The starting design is an antibody Fv set against an acidic, largely helical face of a bacterial DUF7660 domain-containing protein.

Target: MEDIHSRSEFVRFLENFRAEFQSSDFENTTLENFLEAMQFWIEDMDGYYQNMGKPECLGEETLTWQMLVDILEAARIYE

Starting design: VH: QVQLVQSGAEVKETGESLNISCKVSGNYFRRNFVSWVRQMPGNGLEWMGRINLGNSTANYRPSFQGHVTISADKSTSTAYLQWRSLKASDTAMYYCARNTQYPGLLGALGNYKVIWGQGTMVTVSS VL: EIVMTQSPLTLPVTPGAPASISCRSSQSVLTFRDYTFLDWYLQKPGQSPQLLIYLASNRASGVPDRFSGSGSGTDFTLKISRVEAEDVGVYYCMQMSRGRDFGQGTRLEIK

A model of the two together, with the target as the first chain:
């Protein structure tokens, strides 16, 4: 699966994400739990990118479209 | 070191109420999800539900919804499993466990663990 | 709710011999990128369960390298390369993506 590099690709991702979210029983089903998971994932995610060998994703100033995808997908399940 | 310490064994009669506890002690993560797992005599493990100790929101397996109440006291880091009216079929060992966390951080450290309580035996006689 | 089906339900093994336990799910187990949310637990006689394998293939801390996990989608396997007496107990797989569901357990016995 190719990374998402543009606003247009991200908008298409969101379309699918919304459909999947409605049809699946994920761990973080309330807005409160989703946002809490998002917060803690963002705080922790340097570890994830180090594990994946993606040093370009490290640092407090770095946010790419693909990182935003990762954040949203993690927020559904991160505990 | 994080530990889950459960309340002691219970011998009860049908129709009585019961509240058993699971205290998370020691250093723990910023988020603390505690699951309850039932093991009926001679049977396997059944996940009953979990609770977020930080905000007291609980999720239940549908078959347990309405039959038990899972609650928490954030100030004491304690989860509870509660019955209003016990049935003989509630006789089982009950474990609490800290929810398995997605290992984004822990994979780099290699120290992923799941912590279980010692179990609380509940015996309900008719 | 996902039904997790283990086989065999009872597994008698000669000490030193290999063992293999199958776990099949009624639906694909959740993945996040390359991570599959499937754990294996061992419950030794009289004890609480303990984690053996997490994310389908990773050994938990302190678990000997004779234990290995594999699989994806709906089919998962736990292997023990050389069974020892201390391996006696009940083995459970558990998915943790769409709620949490345990398999019915596999009792490993020394014969």
């Amino acid at each position: 699966m190719e990374d998402i590099h543009s606003r247009s690709e991200f908008v298409r991702f969101l379309e699918n994400f919304r459909a999947e979210f409605q049809s699946s029983d994920f761990e973080n089903t309330t807005l409160e739990n989703f946002l809490e998971a998002m917060q803690f994932w963002i705080e922790d995610m340097d570890g994830y990118y180090q594990n994946m060998g993606k040093p370009e994703c490290l640092g407090e100033e770095t946010l790419t479209w693909q990182m935003l995808v990762d954040i949203l997908e993690a927020a559904r399940i991160y505990e | 070191q994080v530990q889950l310490v459960q309340s002691g064994a219970e011998v009860k009669e049908t129709g009585e109420s019961l509240n058993i506890s699971c205290k998370v002690s020691g250093n723990y993560f910023r988020r603390n999800f505690v699951s309850w797992v039932r093991q009926m005599p001679g049977n396997g493990l059944e996940w009953m539900g979990r609770i977020n100790l930080g905000n007291s929101t609980a999720n239940y397996r549908p078959s347990f919804q309405g039959h038990v109440t899972i609650s928490a006291d954030k100030s004491t880091s304690t989860a509870y499993l509660q019955w209003r009216s016990l049935k003989a079929s509630d006789t089982a060992m009950y474990y609490c466990a800290r929810n398995t966390q997605y290992p984004g951080l822990l994979g780099a450290l290699g120290n992923y663990k799941v912590i279980w309580g010692q179990g609380t035996m509940v015996t309900v006689s008719s | 709710e996902i039904v997790m089906t283990q086989s065999p339900l009872t597994l008698p093994v000669t000490p030193g011999a290999p063992a293999s336990i199958s776990c099949r799910s009624s639906q694909s187990v959740l993945t996040f990128r390359d991570y599959t949310f499937l754990d294996w637990y061992l419950q030794k006689p009289g004890q609480s369960p303990q984690l053996l394998i997490y994310l389908a293939s990773n050994r938990a801390s302190g678990v000997p390298d004779r234990f290995s996990g594999s699989g994806s989608g709906t089919d998962f396997t736990l292997k023990i390369s050389r069974v020892e007496a201390e391996d006696v107990g009940v083995y459970y797989c558990m998915q943790m993506s769409r709620g949490r569901d345990f398999g019915q357990g596999t009792r490993l016995e020394i014969k």

Numbering is sequential along each chain. H: and L: mark the binder's heavy and light chains, and unprefixed residues are the target's. Binder arginines meet target carboxylates, CDR-H2 hydrogen-bonds to Asn33, and L:Phe32 rests against Trp41 and Tyr48. All structures and binding changes here are computed predictions, unconfirmed by measurement. Each mutant is made from the template, the best design so far.

Problem: H:Asn99 grazes Glu79. Should H:p.Asn99Arg be considered a gain-of-binding mutation?

Solution: Yes, it gains predicted binding, and the mutant becomes the template. The CDR-H3 arginine salt-bridges Glu79, which may help, though contacts also shift elsewhere: L:Arg98 reaches Glu20 and H:Tyr102 leaves Tyr78.

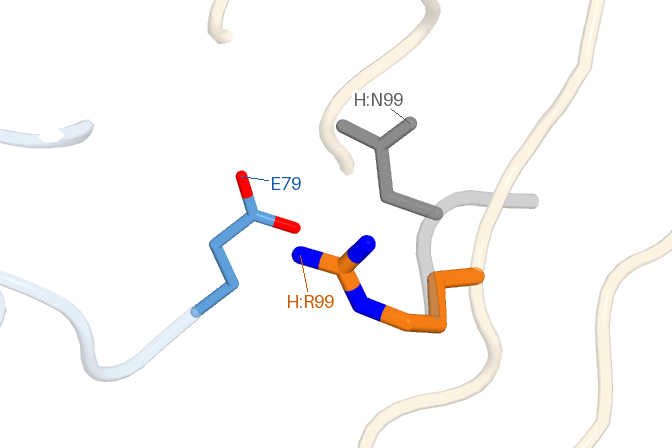
H:p.Asn99Arg beside Glu79, with the old side chain gray, the new orange and the target blue. Only one of the repeated predictions is pictured each time, with dashes for its possible hydrogen bonds; the text goes by what most predictions agree on, which may be fewer bonds.

Problem: H:Arg30 salt-bridges Glu43 and Asp44, H:Arg31 salt-bridges Glu36, and H:Gln101 touches Glu79. Could H:p.Arg30Phe, H:p.Arg31Val and H:p.Gln101Tyr weaken the interaction?

Solution: Yes, they are predicted to weaken it greatly. No reliable pose emerges, so blaming the lost CDR-H1 charges is only an inference.

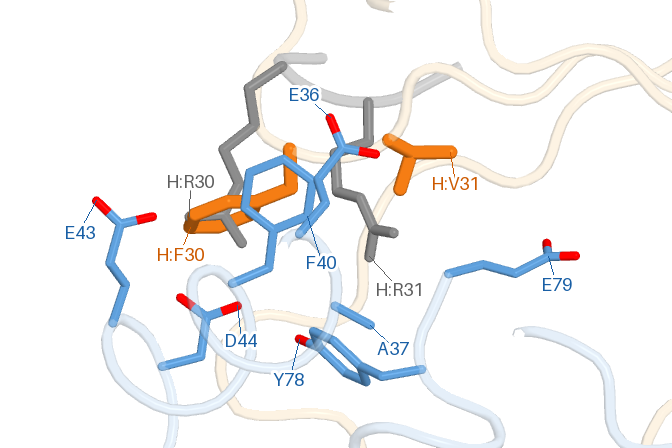
H:p.Arg30Phe and H:p.Arg31Val with Glu36, Phe40, Glu43 and Asp44.

Problem: H:Arg50 salt-bridges Glu27 and Glu79, while H:Gly104 has no stable contact. After H:p.Arg50His and H:p.Gly104Thr, does binding go down?

Solution: Yes, predicted binding goes down. Histidine hydrogen-bonds to Glu27 but is probably too short and weakly charged to replace the bridges. Threonine finds no partner.

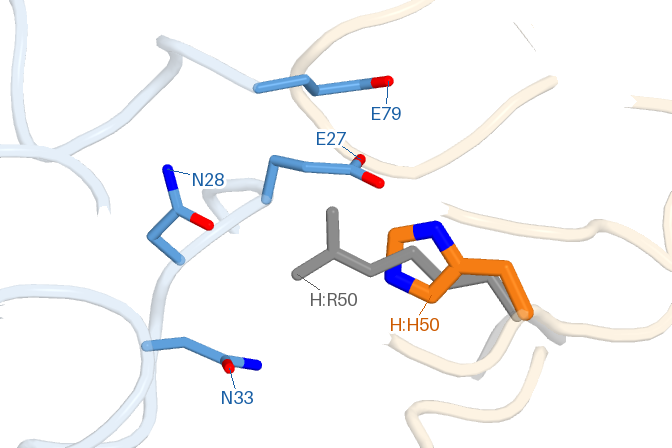
H:p.Arg50His with Glu27 and Glu79.

Problem: H:Arg31 engages Glu36 and the Tyr78 backbone, and H:Asn55 hydrogen-bonds to Asn33. Suppose H:p.Arg31Val and H:p.Asn55Arg were introduced. What would happen?

Solution: Binding is expected to weaken. Valine touches Phe40 and Glu79 but loses both polar links. New bridges from H:Arg55 to Glu32 and Glu36 apparently cannot compensate.

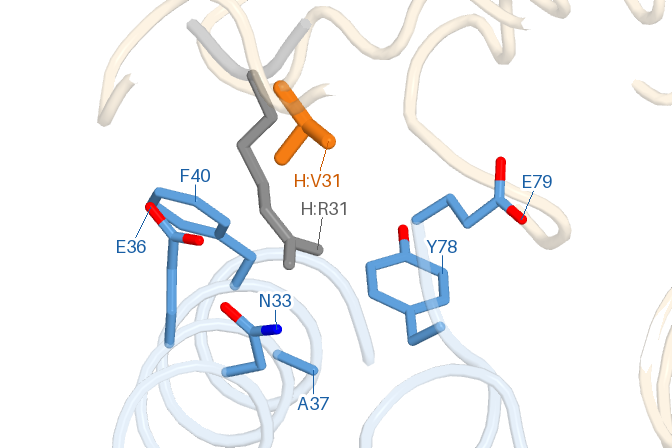
H:p.Arg31Val with Glu36, Phe40 and Tyr78.

Problem: H:Arg99 pairs with Glu79, and L:Arg33 with Asp70 and Glu73. If the template acquires H:p.Arg99Leu and L:p.Arg33Thr, which way does binding move?

Solution: Predicted binding stays about flat, and the template stands. Leucine grazes Glu79 and threonine meets Tyr48. These bridges seem dispensable, or new packing offsets their loss.

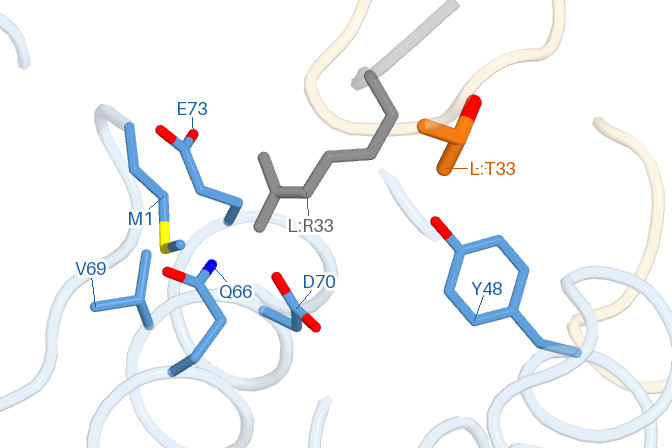
L:p.Arg33Thr with Tyr48, Asp70 and Glu73.

Problem: H:Asn52 hydrogen-bonds to Asn33 and Glu36. If we make H:p.Asn52Tyr, do we lose affinity?

Solution: Yes, computed affinity falls. Tyrosine keeps Glu36 but loses Asn33, and its bulk probably disturbs CDR-H2, since H:Arg50 and H:Thr57 also lose bonds.

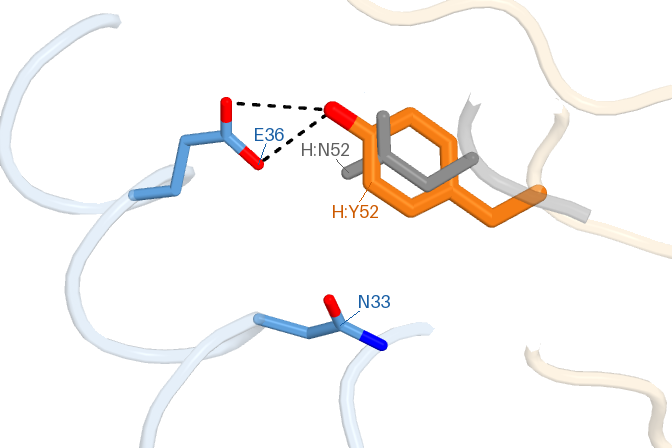
H:p.Asn52Tyr with Asn33 and Glu36.

Problem: In CDR-H3, H:Pro103 lacks a stable contact and H:Gly107 skims Gly47 and Asn51. Should H:p.Pro103Arg with H:p.Gly107Val count as a gain-of-binding mutant?

Solution: Yes, it gains modelled binding and becomes the template. Arginine lies against Asp44, valine against Gly47, and the H:Gly104 backbone bonds to Tyr78. Either mutation may help by covering underused surface.

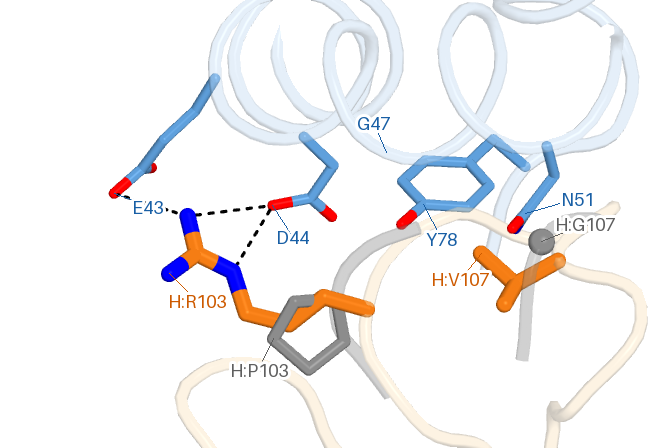
H:p.Pro103Arg and H:p.Gly107Val with Asp44, Gly47 and Asn51.

Problem: L:Tyr35 touches Tyr48 and Met52, L:Asn58 has no lasting contact, and L:Ser97 touches Ile77 while its backbone bonds to Glu27. Could L:p.Tyr35Leu, L:p.Asn58Tyr and L:p.Ser97Gly weaken the interaction?

Solution: Unlikely; they are predicted to strengthen it, and all enter the template. Leucine grazes Tyr48, tyrosine stays unengaged, and glycine keeps the Glu27 bond. These contacts leave the gain unexplained.

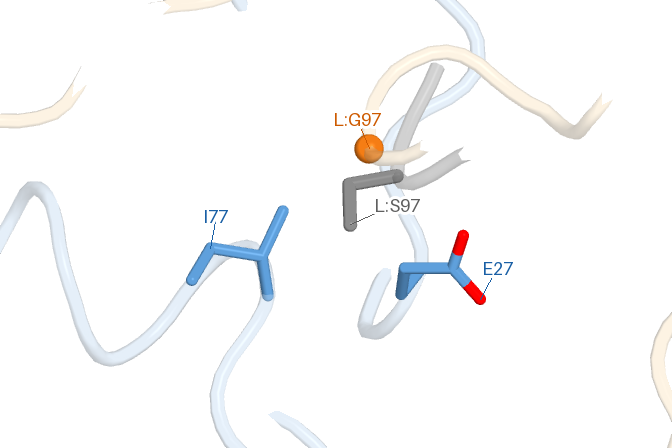
L:p.Ser97Gly with Glu27 and Ile77.

Problem: H:Arg50 holds Glu27, Asn28 and Glu79, and L:Gly97 bonds to Glu27. After H:p.Arg50Gly and L:p.Gly97Ser, does binding drop?

Solution: Yes, predicted binding drops steeply. H:Gly50 makes no stable contact, and serine only brushes Phe26 and Ile77. Both positions release Glu27, a likely cause.

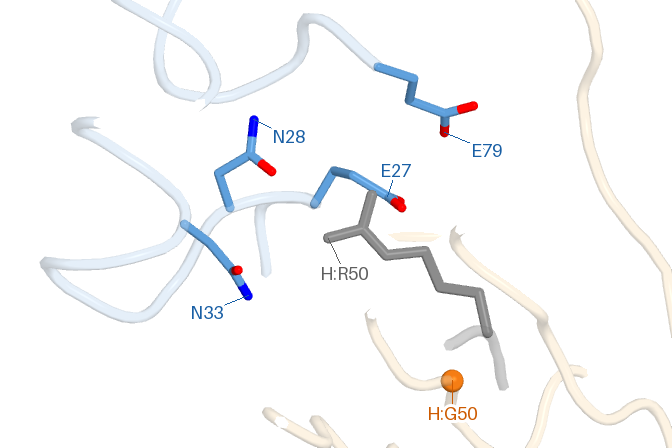
H:p.Arg50Gly with Glu27, Asn28 and Glu79.

Problem: H:Arg50 bridges Glu27 and Glu79, and L:Gly99 bonds backbone to backbone with Asp25. Suppose H:p.Arg50His and L:p.Gly99Ala were introduced. What would follow?

Solution: Binding is expected to weaken greatly. Histidine merely rests on Glu27 and alanine grazes Asp25, suggesting that this target loop needs its polar partners.

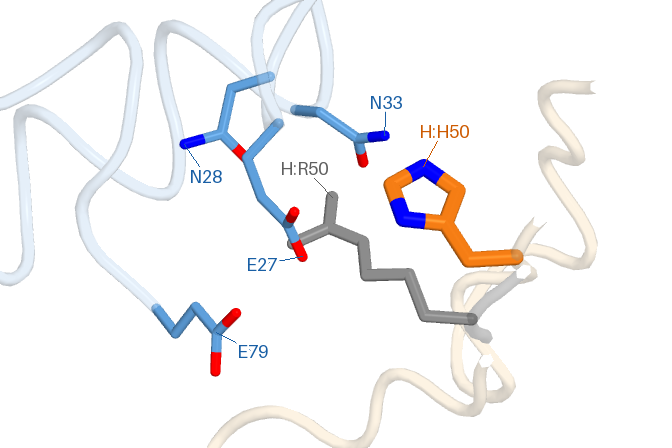
H:p.Arg50His with Glu27, Asn28 and Glu79.

Problem: H:Phe33 touches Glu79, L:Phe32 sits against Trp41 and Tyr48, and L:Arg100 bridges Glu27 and Glu79. If the template acquires H:p.Phe33Tyr, L:p.Phe32Tyr and L:p.Arg100Ser, where does binding move?

Solution: Far downward, by prediction, with no trustworthy pose. The lost charge or a buried hydroxyl could be responsible.

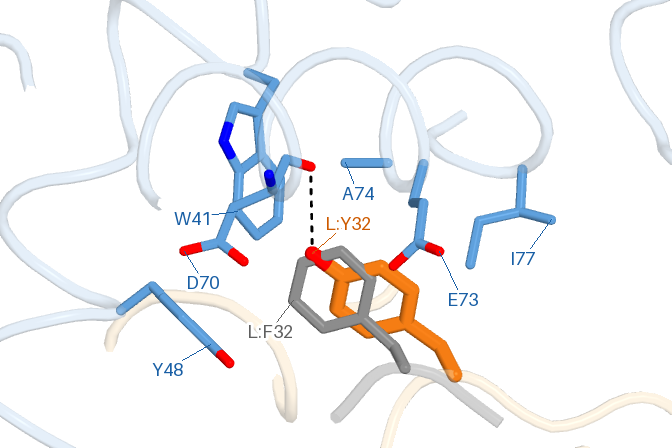
L:p.Phe32Tyr with Trp41, Tyr48 and Glu73.

Problem: H:Thr57 bonds to Asn33, H:Leu109 touches Asn51, and L:Arg33 bridges Asp3 and Asp70 near Lys54. If we make H:p.Thr57Leu, H:p.Leu109Met and L:p.Arg33Gly, do we lose affinity?

Solution: No, computed affinity is roughly kept, and the template stands. Leucine lies against Thr30, Glu32 and Asn33, while methionine and glycine make only glancing contacts. New packing and less repulsion from Lys54 may balance the lost bonds.

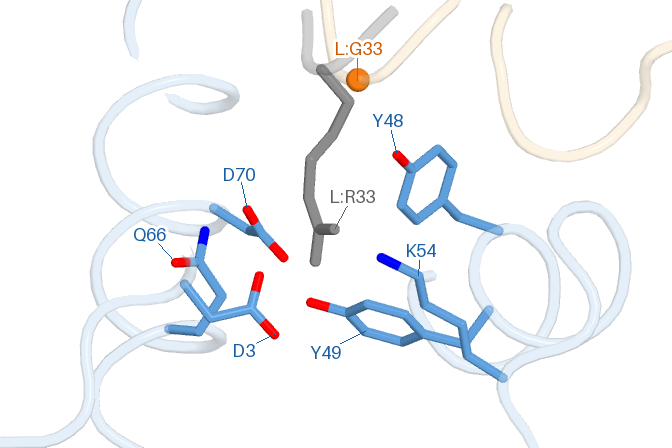
L:p.Arg33Gly with Asp3, Lys54 and Asp70.

Problem: H:Leu105 grazes Tyr78, and L:Gly97 bonds to Glu27. Should H:p.Leu105Ala with L:p.Gly97Ser be considered a gain-of-binding mutant?

Solution: No, it loses much predicted binding. Alanine disengages, serine loses Glu27, and H:Arg103 leaves Asp44. Serine made that bond in earlier templates, so any cost it carries may depend on context.

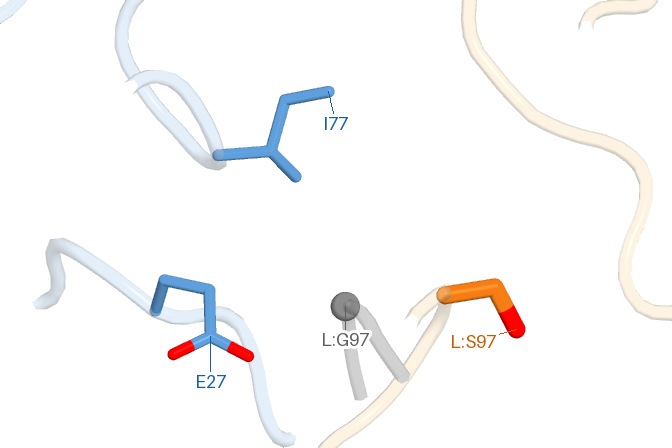
L:p.Gly97Ser with Glu27 and Ile77.

Problem: H:Asn52 bonds to Asn33 and Glu36, and L:Arg100 bridges Glu27 and Glu79. Could H:p.Asn52Gly and L:p.Arg100Lys weaken the interaction?

Solution: Yes, weakening is predicted. Lysine keeps both bridges, whereas glycine loses contact and H:Asn55 and H:Thr57 shed bonds. The loosened CDR-H2 network seems the likelier cause.

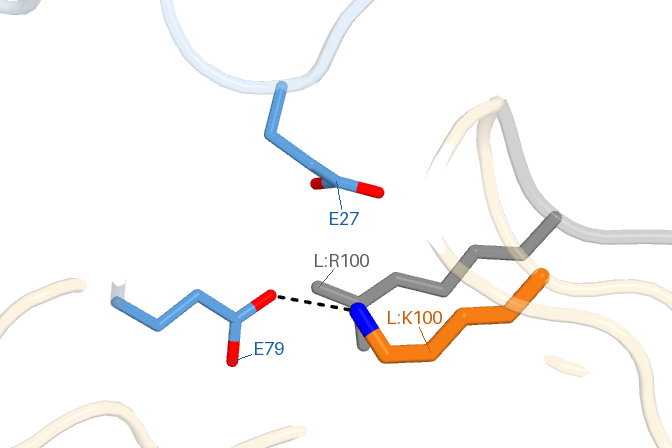
L:p.Arg100Lys with Glu27 and Glu79.

Problem: H:Phe33 rests on Glu79. After H:p.Phe33Trp, does binding go down?

Solution: No, modelled binding stays about level, and the template stands. Tryptophan keeps Glu79 and reaches Asn33, so a larger ring apparently fits without clear benefit.

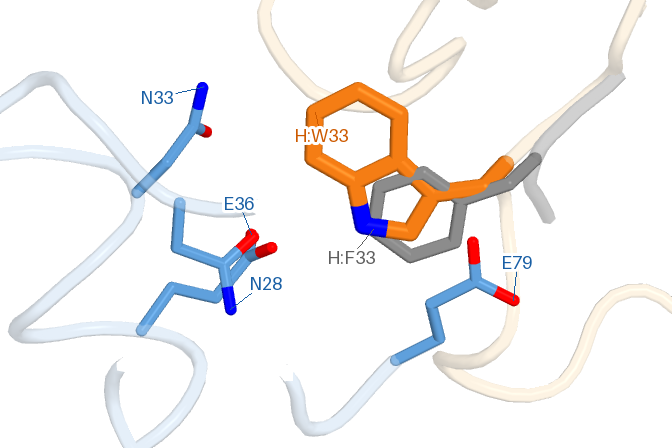
H:p.Phe33Trp with Asn33 and Glu79.

Problem: L:Arg33 pairs with Asp3 and Asp70, and L:Arg100 with Glu27 and Glu79. Suppose L:p.Arg33Lys and L:p.Arg100Asn were introduced. What would happen?

Solution: Binding is expected to weaken sharply. Lysine retains Asp70, but asparagine loses both bridges. Since other mutants tolerate replacing L:Arg33, losing L:Arg100 probably matters more.

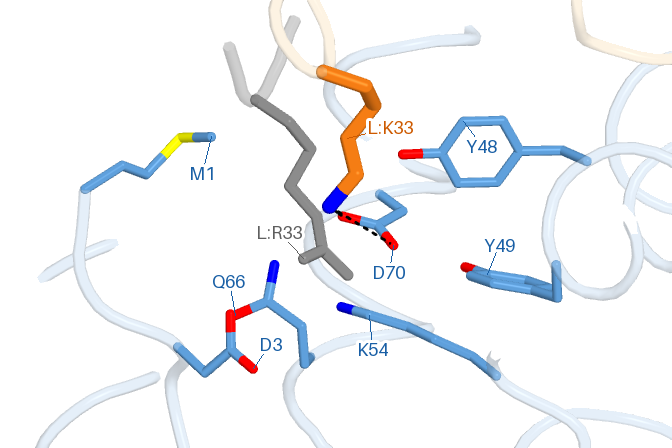
L:p.Arg33Lys with Asp3, Tyr48 and Asp70.

Problem: H:Leu106 lies on Trp41, and L:Arg98 engages Glu20, Ser24 and Phe26. If the template acquires H:p.Leu106Gly and L:p.Arg98Ser, which way does binding move?

Solution: Predicted binding moves far downward. Glycine only skims the target, and serine bonds to Asp25 instead. Lost hydrophobic cover and the lost Glu20 salt bridge may both contribute.

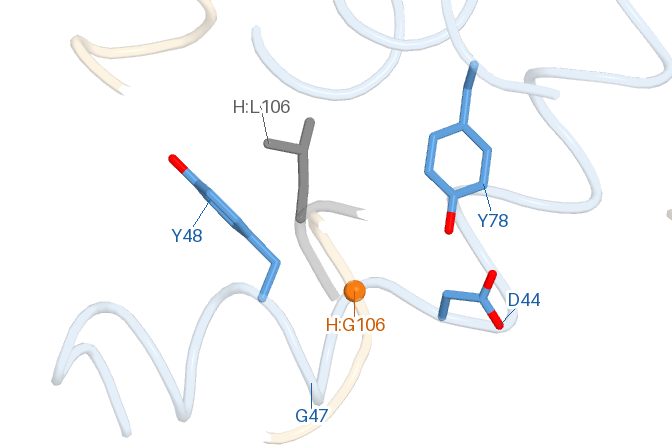
H:p.Leu106Gly with Asp44, Tyr48 and Tyr78, the old binder overlaid on the new pose.

Problem: H:Arg31 bridges Glu36, and H:Val107 touches Trp41, Asp44, Gly47 and Tyr78. If we make H:p.Arg31Lys and H:p.Val107Arg, do we lose affinity?

Solution: Yes, computed affinity falls. Lysine keeps the Tyr78 backbone bond but misses Glu36, and arginine only brushes Asn51. Extra positive charge apparently cannot replace fit.

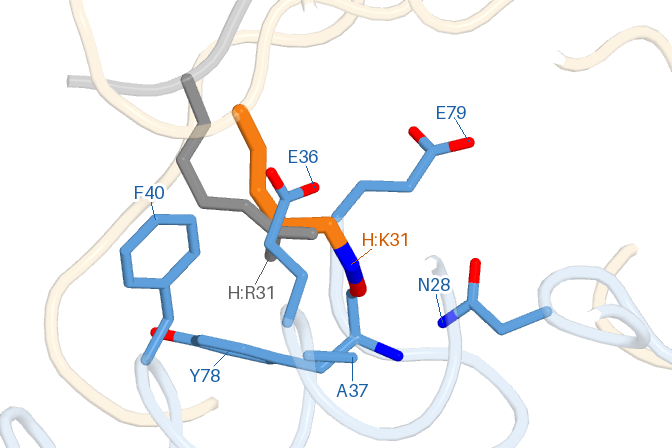
H:p.Arg31Lys with Glu36, Phe40 and Tyr78.

The best design carries H:p.Asn99Arg, H:p.Pro103Arg, H:p.Gly107Val, L:p.Tyr35Leu, L:p.Asn58Tyr and L:p.Ser97Gly. It is predicted to bind far better than the start, with a confidently modelled interface.

Final design: VH: QVQLVQSGAEVKETGESLNISCKVSGNYFRRNFVSWVRQMPGNGLEWMGRINLGNSTANYRPSFQGHVTISADKSTSTAYLQWRSLKASDTAMYYCARRTQYRGLLVALGNYKVIWGQGTMVTVSS VL: EIVMTQSPLTLPVTPGAPASISCRSSQSVLTFRDLTFLDWYLQKPGQSPQLLIYLASYRASGVPDRFSGSGSGTDFTLKISRVEAEDVGVYYCMQMGRGRDFGQGTRLEIK

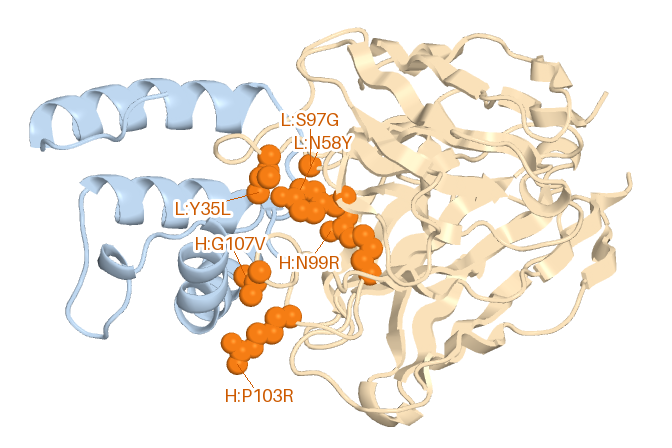
The final complex, with the target pale blue, the binder pale orange and changed side chains as orange spheres.

The predictions favor precisely placed positive charge: H:Arg50 and L:Arg100 at Glu27 and Glu79, H:Arg31 at Glu36, and probably H:Arg30 and H:Arg103 at Asp44 and L:Arg98 at Glu20. They also favor small, polar H:Asn52 beside Asn33, glycines at L:97 and L:99, an aromatic ring at H:33, and hydrophobic H:Leu106, H:Val107 and L:Phe32 around Trp41. L:Arg33 appears replaceable. Much of this rests on combined mutations, so individual roles remain uncertain. The predictions disfavor shortening or neutralizing the central arginines, crowding or emptying H:52, and trading close CDR-H3 packing for charge.